# Nanobody mutations at the strand and helix surface of a UPF0102 protein

The target is the bacterial UPF0102 protein DMD41_03130: MRSGLRSDPQEWTDERHRQGLAGERQAIRYLQSRGWFVLAHRFRMGRTEIDLVARRGRLVAFIEVKARRSDAFGSPLEAVTGAKRRELVKAARAWVDRLGRPTDVYRFDCIALTGDRLEHLEDAFRPGWR

The starting binder is a nanobody of 113 residues: DVQLVESGGGLVQPGGSLRLSCAASESISDYGVMAWYRQGPGEQRELVAVIFLDGGTIYADSVKGRFTISRDNAKNMVYLLMSNLRPEDTAVYYCNRVEQGPWGQGTQVTVSS

Co-folded model of the target and the binder:
């Protein structure tokens, strides 16, 4: 029997990262099937990371992907806190400044995954605060 | 993080061409935008070229029309074709995702007559 036990925090973080990757790949396939071009996966700015950046026409969406257990309660939107939203806006601003096209319009979305179900919540957290 | 190894640099005369290569340790089709940066003697590292997952590109004004970034996701490779090289293109060239480190060792390009 091979032991894969890892107790140090860095190795624990790597395991969470790999688990989240499967959900993000599922979200990528969904987006592509709906006519989106995925521009970036895990776009980092400092310590902040945007899970997906995708384009359809002139629309560029900054997308947070959240995996939920089947027994979870509450809205998928509750998983994106005010603090997280502020960090996402910072990373998105960096995208716009460095990589944006003049004709692009921007939106923040959430994709929630519960088992094999996928919910795409367009314009999830951008009303009036940016 | 993906590990990236740059190669293809060298000494070239002004007006010459080089193709830089960047080998990735894992699939880059899952990791988004790729870029080339450069750092000249006594200068800060600067963004040179960007390629998105969909193949779109952005170039720094100083290299526009002379450099071409491309990617081969099946081979996990990113390339920078540099043409009409000038002495001011002399730098260590780095491949990375569009963000701060960790950086590889880079590949030296020297343009001198």
């Amino acid at each position: 029997m091979r032991s894969g036990l890892r107790s140090d925090p860095q190795e624990w973080t790597d395991e969470r990262h790999r688990q989240g990757l499967a959900g993000e790949r599922q979200a990528i396939r969904y987006l592509q099937s709906r006519g989106w071009f995925v521009l970036a996966h895990r776009f980092r700015m400092g310590r902040t990371e945007i899970d997906l950046v995708a384009r359809r026409g002139r629309l560029v969406a900054f997308i947070e992907v959240k995996a939920r257990r089947s027994d979870a309660f509450g809205s998928p939107l509750e998983a994106v806190t005010g603090a997280k939203r502020r960090e996402l806006v910072k990373a998105a601003r960096a995208w716009v400044d460095r990589l944006g096209r003049p004709t692009d319009v921007y939106r923040f979305d959430c994709i929630a995954l519960t088992g094999d179900r996928l919910e795409h919540l367009e314009d999830a957290f951008r009303p009036g605060w940016r | 993080d993906v590990q990236l190894v740059e190669s293809g640099g060298g000494l070239v005369q002004p007006g010459g061409s080089l193709r830089l290569s960047c080998a990735a340790s894992e699939s880059i089709s899952d990791y988004g935008v790729m870029a080339w940066y450069r750092q000249g003697p006594g200068e800060q590292r600067e963004l040179v070229a960007v390629i998105f997952l969909d193949g779109g590109t952005i170039y720094a004004d100083s290299v526009k029309g002379r450099f071409t970034i491309s990617r081969d996701n099946a081979k996990n490779m990113v390339y920078l074709l540099m043409s009409n090289l000038r002495p001011e293109d002399t730098a260590v060239y780095y491949c990375n995702r569009v963000e701060q480190g960790p950086w590889g060792q880079g590949t030296q390009v020297t343009v001198s007559s």

The site combines a mostly strand-like stretch of the target, from F37 to R44, with a helix bearing W95 and L99. The nanobody approaches it with all three binding loops, CDR1, CDR2 and CDR3. Residues are numbered sequentially along each chain, without an antibody numbering scheme.

All structures and binding effects here are computed, and none is an experimental finding. Each step is compared with the parent sequence, the leading design at that point, and only mutations that improve on it are carried forward.

## CDR1 and CDR2 along the target strand

What does G32L do in CDR1, where the glycine lightly brushes target L39, A40 and H41? The predicted effect is negative. The variant cannot be placed on the target with confidence, perhaps because the backbone lies too close to the strand to leave room for leucine.

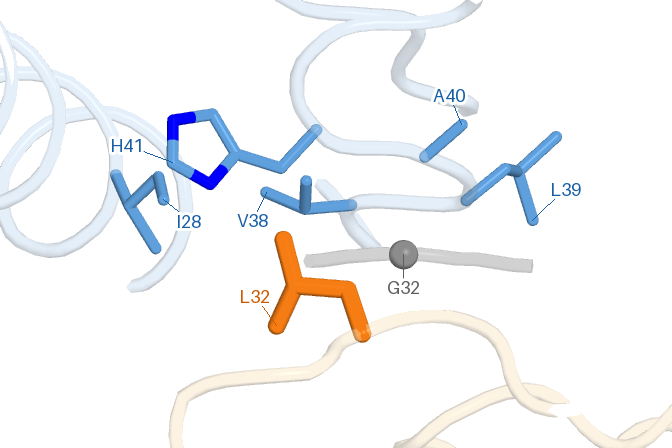
G32L is shown near target L39, A40 and H41, with the old residue in gray, the new side chain in orange and target residues in blue. The close-ups each come from a single predicted structure, whose polar contacts are dashed; the text follows the consensus of the predictions, so the two can differ.

How does Y31W/D54E fare, given that Y31 in CDR1 grazes target H41 and D54 in CDR2 rests against target F37? The pair is inferior by the score, and its binding mode is uncertain. Both mutations enlarge a side chain while keeping its character, so fit may be the problem, but either could be responsible.

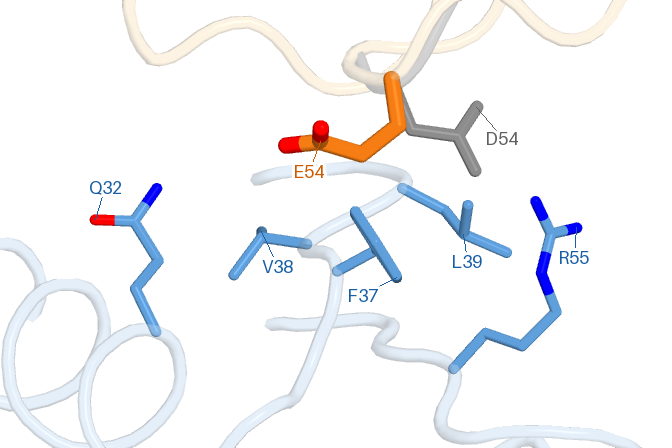
D54E, overlaid on the parent's pose, is shown with target F37, V38 and R55.

Next comes G32V/F52T: what happens when the glycine beside target L39, A40 and H41 changes along with the CDR2 ring that touches target L39, W95 and L99? These mutations are predicted to impair binding, and no reliable complex emerges. Valine may crowd the strand, and threonine would cover much less hydrophobic surface than phenylalanine. The step does not separate these possibilities.

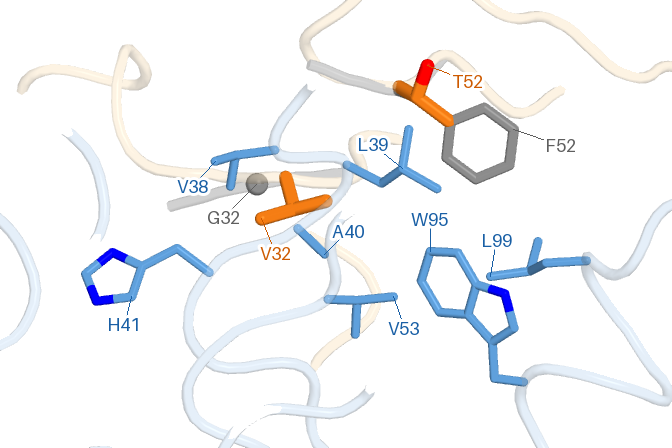
G32V/F52T, overlaid on the parent's pose, is shown with target L39, A40, H41, W95 and L99.

In CDR2, V50 touches target L99, while Y59 has no lasting contact with the target. What follows from V50P/Y59L? The variant is superior by the score and becomes the parent sequence. P50 still meets L99, L59 stays clear of the target, and binder V33 gains contact with target W95. A small reshaping of the binder may seat V33 better against the helix, though neither mutation can be credited alone.

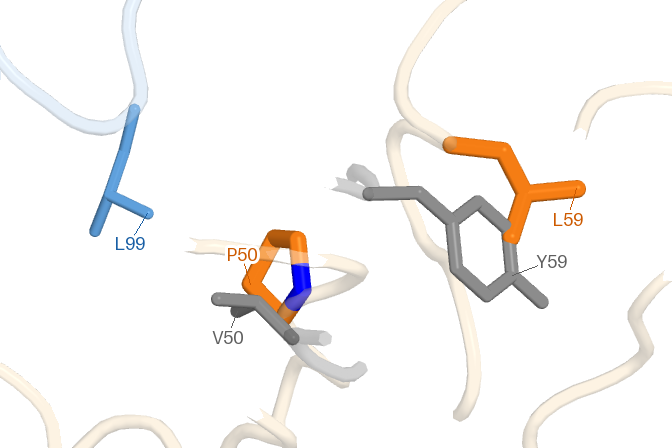
V50P/Y59L is shown with target L99.

Binder L53 lies against target V38 and L39 and shares a backbone hydrogen bond with L39, while R97 in CDR3 sits near the like charge of target R44. What is the effect of L53I/R97L? The predicted effect is strongly negative, and the model finds no dependable placement. Any relief of charge repulsion appears to be outweighed. Isoleucine branches next to the backbone and might disturb the hydrogen bond, or R97 might support the shape of its own loop.

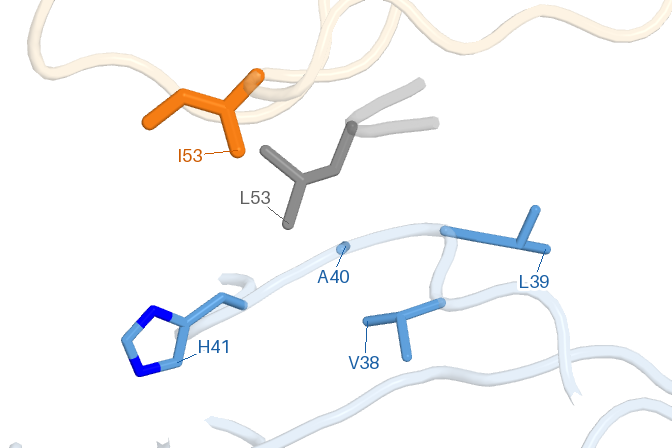
L53I is shown with target V38, L39, A40 and H41.

What about D30H, at a CDR1 aspartate that forms a salt bridge with target R25? This mutation is predicted to improve binding greatly and joins the parent sequence. H30 lies against target L21 and H41, and binder G32 gains a backbone hydrogen bond with target R42. The ring probably helps CDR1 settle along the strand, which could be worth more than a salt bridge that competes with water.

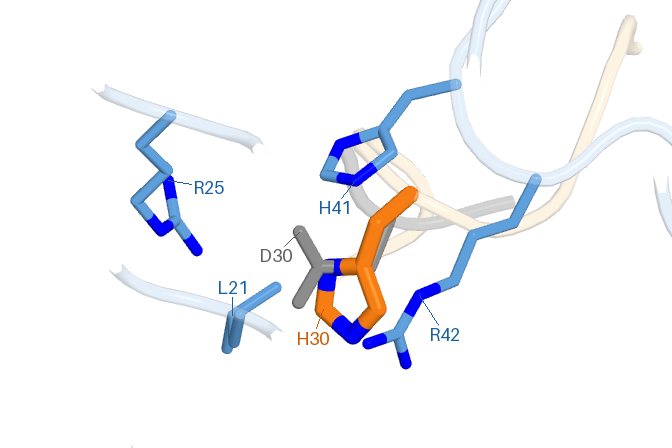
D30H is shown with target L21, R25, H41 and R42.

## CDR3 and CDR2 at either end of the strand

E99 in CDR3 rests against target R44 and M45. How does E99F compare? It is inferior by the score. The ring reaches target F43, M45, A94 and R98, and binder I58 picks up target R101, but the backbone bond between binder G32 and target R42 disappears. Making room for the ring may pull CDR1 out of position, at a cost the added contacts do not repay.

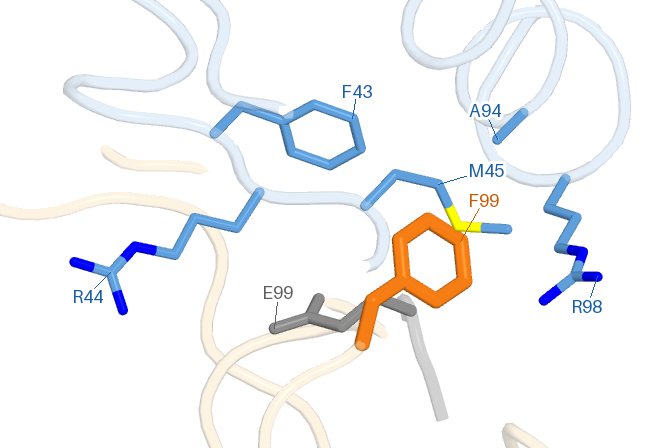
E99F is shown with target F43, R44, M45, A94 and R98.

What does L53F do to a position that touches target V38 and L39 and bonds to the L39 backbone? It is predicted to impair binding severely. The nanobody shifts, and F53 meets target F37, L39 and R55 without that backbone bond. Binder V33 gains target L39, while binder F52 touches target R101 and binder D54 forms a salt bridge with it. However, binder H30 loses target H41, and binder G32 loses its backbone bonds to target H41 and R42. The larger ring seems to lever both loops out of register with the strand.

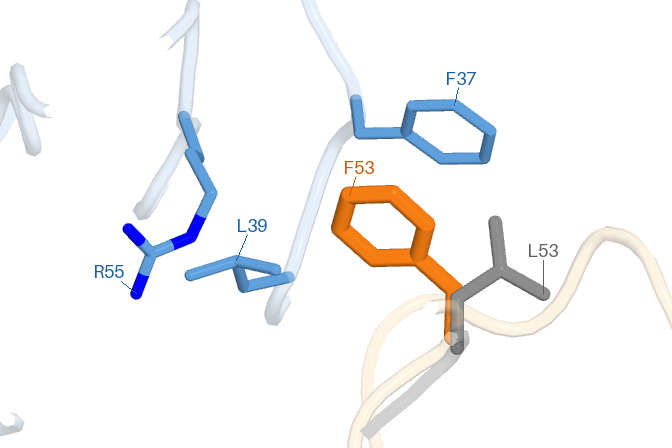
L53F is shown with target F37, L39 and R55, with the parent overlaid on the new pose.

In the parent sequence, binder D54 makes a backbone hydrogen bond with target V38. What happens with D54I? The predicted effect is sharply negative, leaving the binding mode unresolved. Aspartate often suits tight turns, whereas isoleucine seldom does, so the mutation may distort the backbone that makes this bond.

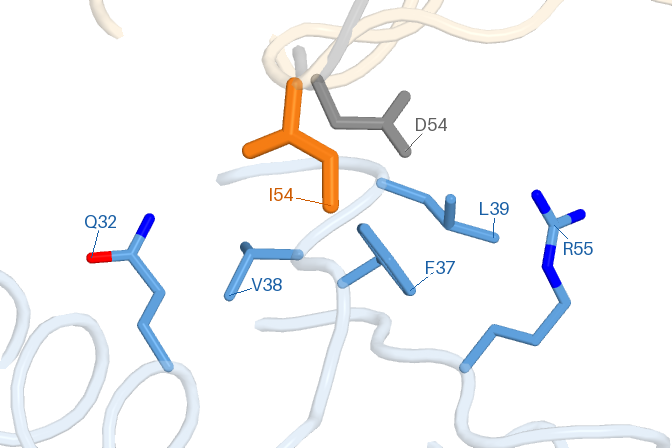
D54I, overlaid on the parent's pose, is shown with target F37, V38 and L39.

How does F52Y fare, adding a hydroxyl to the binder ring that sits among target L39, W95 and L99? The variant is far inferior by the score and has no trustworthy placement. These neighbors are largely nonpolar, so the hydroxyl probably lacks either space or a hydrogen-bond partner.

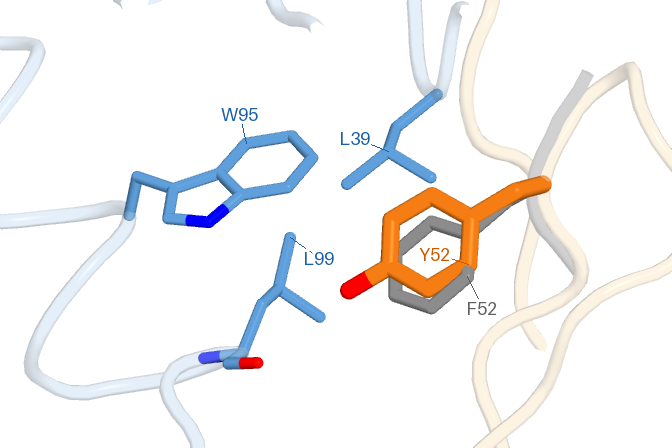
F52Y, overlaid on the parent's pose, is shown with target L39, W95 and L99.

## The loops around target H41 to M45

S29 in CDR1 skims target H41, and E99 in CDR3 lies against target R44 and M45. What comes of S29N/E99G? The predicted effect is positive, and both mutations enter the parent sequence. N29 has no persistent target contact, and G99 only grazes target R44, M45 and G46. Elsewhere, binder Y31 settles against target H41 and R42, and binder I58 meets target R101. Binder H30 no longer presses against target H41, and binder R97 is no longer close to target R44. Less bulk in CDR3 and less charge repulsion may allow a better fit, but the two mutations are not tested apart.

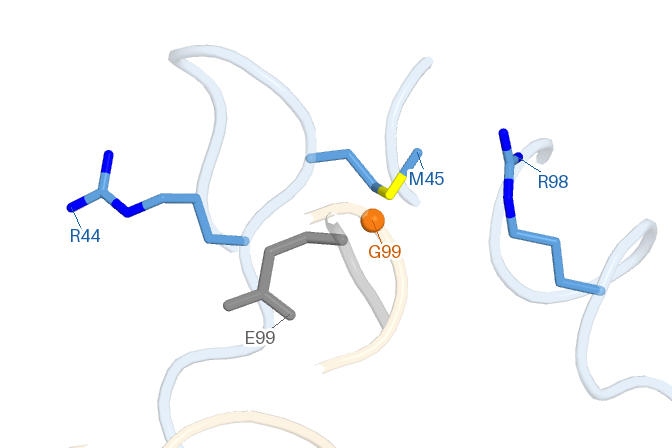
E99G is shown with target R44, M45 and R98.

What is the effect of Y31E/G99W, with binder Y31 now against target H41 and R42, and binder G99 just brushing target R44, M45 and G46? The pair is predicted to impair binding greatly, and no convincing complex forms. Glutamate gives up the aromatic contact, and tryptophan adds bulk where phenylalanine was already unfavorable. Either or both could account for the loss.

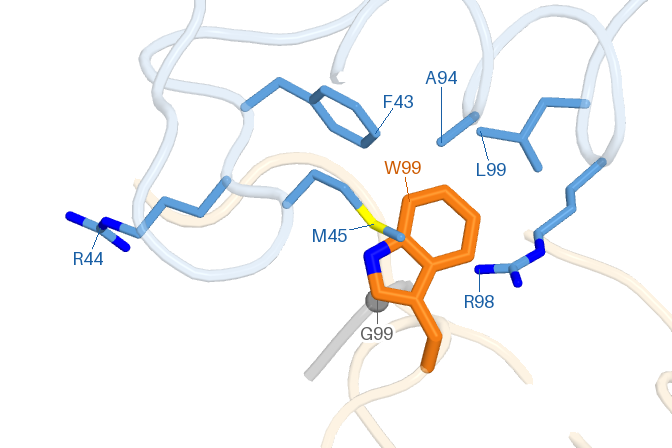
G99W is shown with target F43, R44, M45 and R98.

Binder D54 now touches target F37 as well as bonding to the V38 backbone. How does D54Y compare? By the score, it is inferior. Y54 lies against F37 and V38 but lacks the backbone bond. Binder H30 regains target H41, while binder Y31 loses target H41 and R42 and binder V33 loses target F43. Together with the other variants here, this suggests that the short aspartate supports a loop shape that larger side chains disturb.

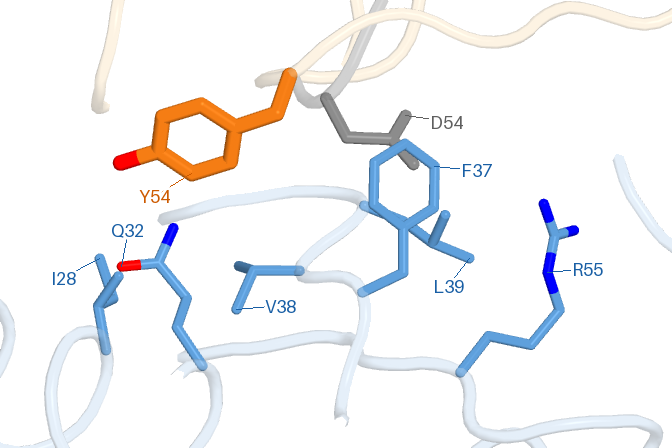
D54Y is shown with target F37, V38, L39 and R55.

## The hydrophobic patch and its borders

V33 in CDR1 nestles among target F43, W95 and L99, and I58 in CDR2 touches target R101. What does V33L/I58D do? Its predicted effect is heavily negative, with no credible pose. Leucine may overfill the space valine occupies, and aspartate gives up nonpolar contact even though its charge could complement R101. Their separate contributions are unknown.

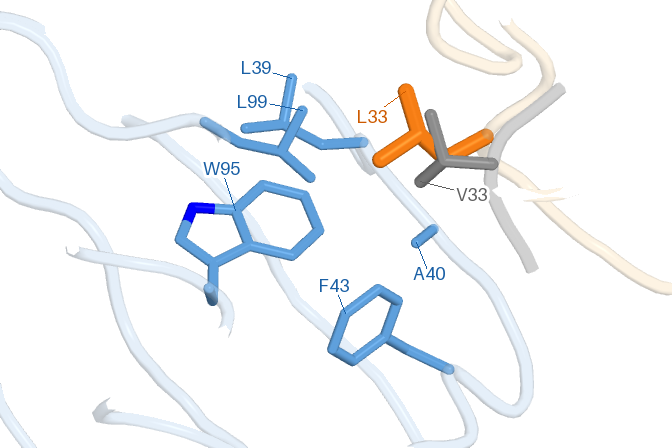
V33L, overlaid on the parent's pose, is shown with target F43, W95 and L99.

What happens with G99R, at the binder glycine that lightly touches target R44, M45 and G46? The result is far inferior by the score, and the model cannot settle on a complex. Arginine brings bulk and positive charge near target R44 and R98, so crowding and repulsion are both plausible causes.

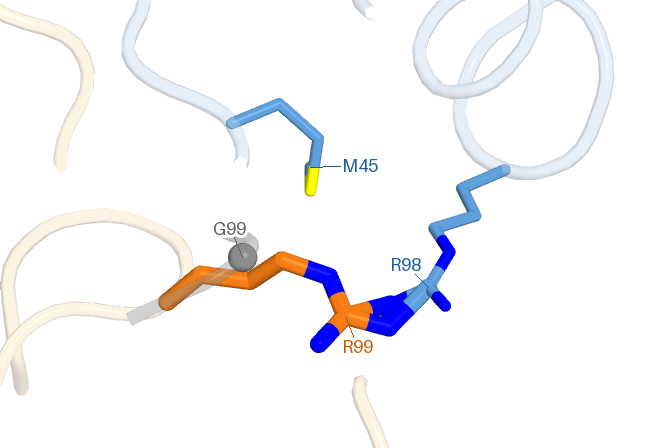
G99R is shown with target M45 and R98.

Binder G32 shares a backbone hydrogen bond with target H41. How does G32S fare? It is predicted to impair binding substantially. S32 only brushes H41, without the bond, and the neighboring V33 trades target F43 and L99 for target A40. With serine unfavorable as well as leucine, this position probably needs either the tiny size of glycine or its backbone freedom.

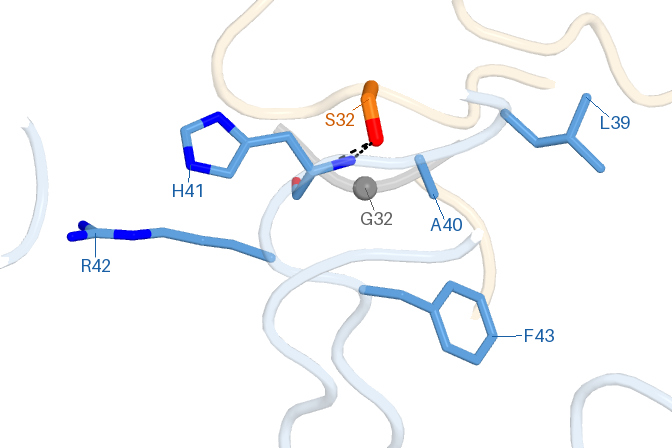
G32S is shown with target A40, H41, R42 and F43.

What about V33S, at the binder valine surrounded by target F43, W95 and L99? The predicted effect is strongly negative, and the placement becomes uncertain. Serine would leave a gap and put a hydroxyl in nonpolar surroundings, which suggests that valine contributes through both its shape and its hydrophobicity.

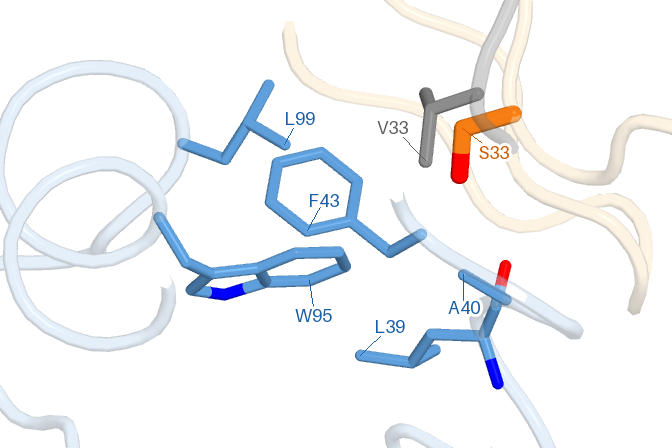
V33S, overlaid on the parent's pose, is shown with target F43, W95 and L99.

V98 in CDR3 contacts target F43, R98 and L99. What follows from V98F? The variant is markedly inferior by the score and yields no reliable binding mode. The space between the target's strand and helix probably accommodates valine but not a full aromatic ring.

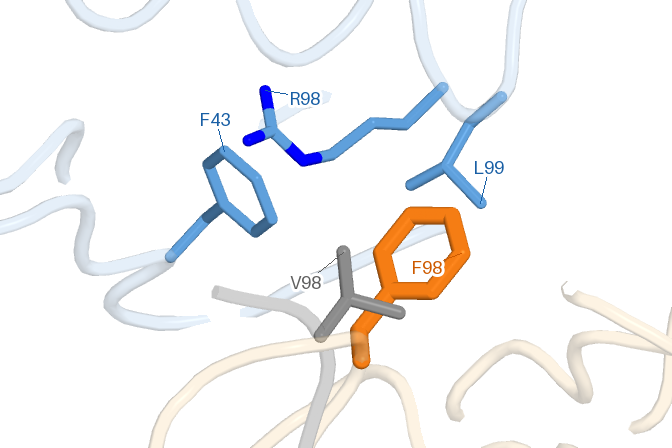
V98F, overlaid on the parent's pose, is shown with target F43, R98 and L99.

## What this target asks of a binder

The best design overall carries S29N/D30H/V50P/Y59L/E99G: DVQLVESGGGLVQPGGSLRLSCAASESINHYGVMAWYRQGPGEQRELVAPIFLDGGTILADSVKGRFTISRDNAKNMVYLLMSNLRPEDTAVYYCNRVGQGPWGQGTQVTVSS

It is far superior to the starting nanobody by the score, and its interface is predicted with confidence.

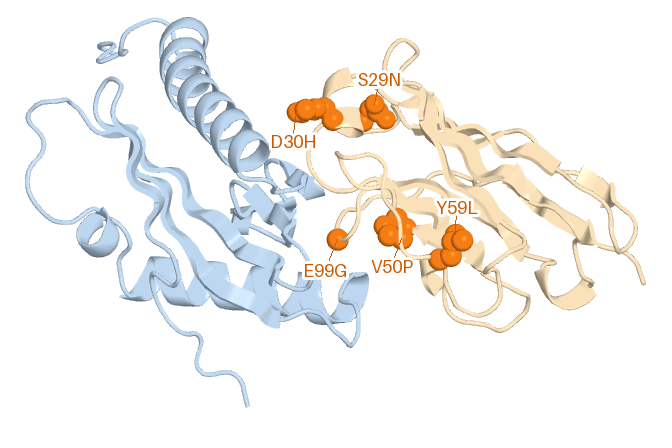
The whole final complex is shown with the target in pale blue, the binder in pale orange and the side chains that differ from the start as orange spheres.

The predictions favor a binder that pairs its backbone with the target's strand. Binder G32 bonds to target H41, L53 to target L39, and D54 to target V38. These positions appear to need glycine, leucine and aspartate respectively, since every variant that replaces one scores lower. Alongside them, the predictions favor histidine at binder position 30, which hydrogen-bonds to target H41 in the final model, and are consistent with keeping Y31 against target H41 and R42.

The hydrophobic surface formed by target L39, F43, W95 and L99 appears to want closely fitted nonpolar side chains: valine at binder positions 33 and 98, and phenylalanine at 52. Binder P50 adds contact with target L99, and I58 with target R101. Near target R44, the favored design has glycine at binder position 99, while binder Q100 lies against that arginine and hydrogen-bonds to its backbone.

The predictions disfavor any side chain tried at binder position 32, hydroxyl groups in the hydrophobic patch, aromatic rings at 53, 54, 98 or 99, and positive charge at 99. New contacts do not appear to be worth having when they cost the backbone hydrogen bonds to the strand.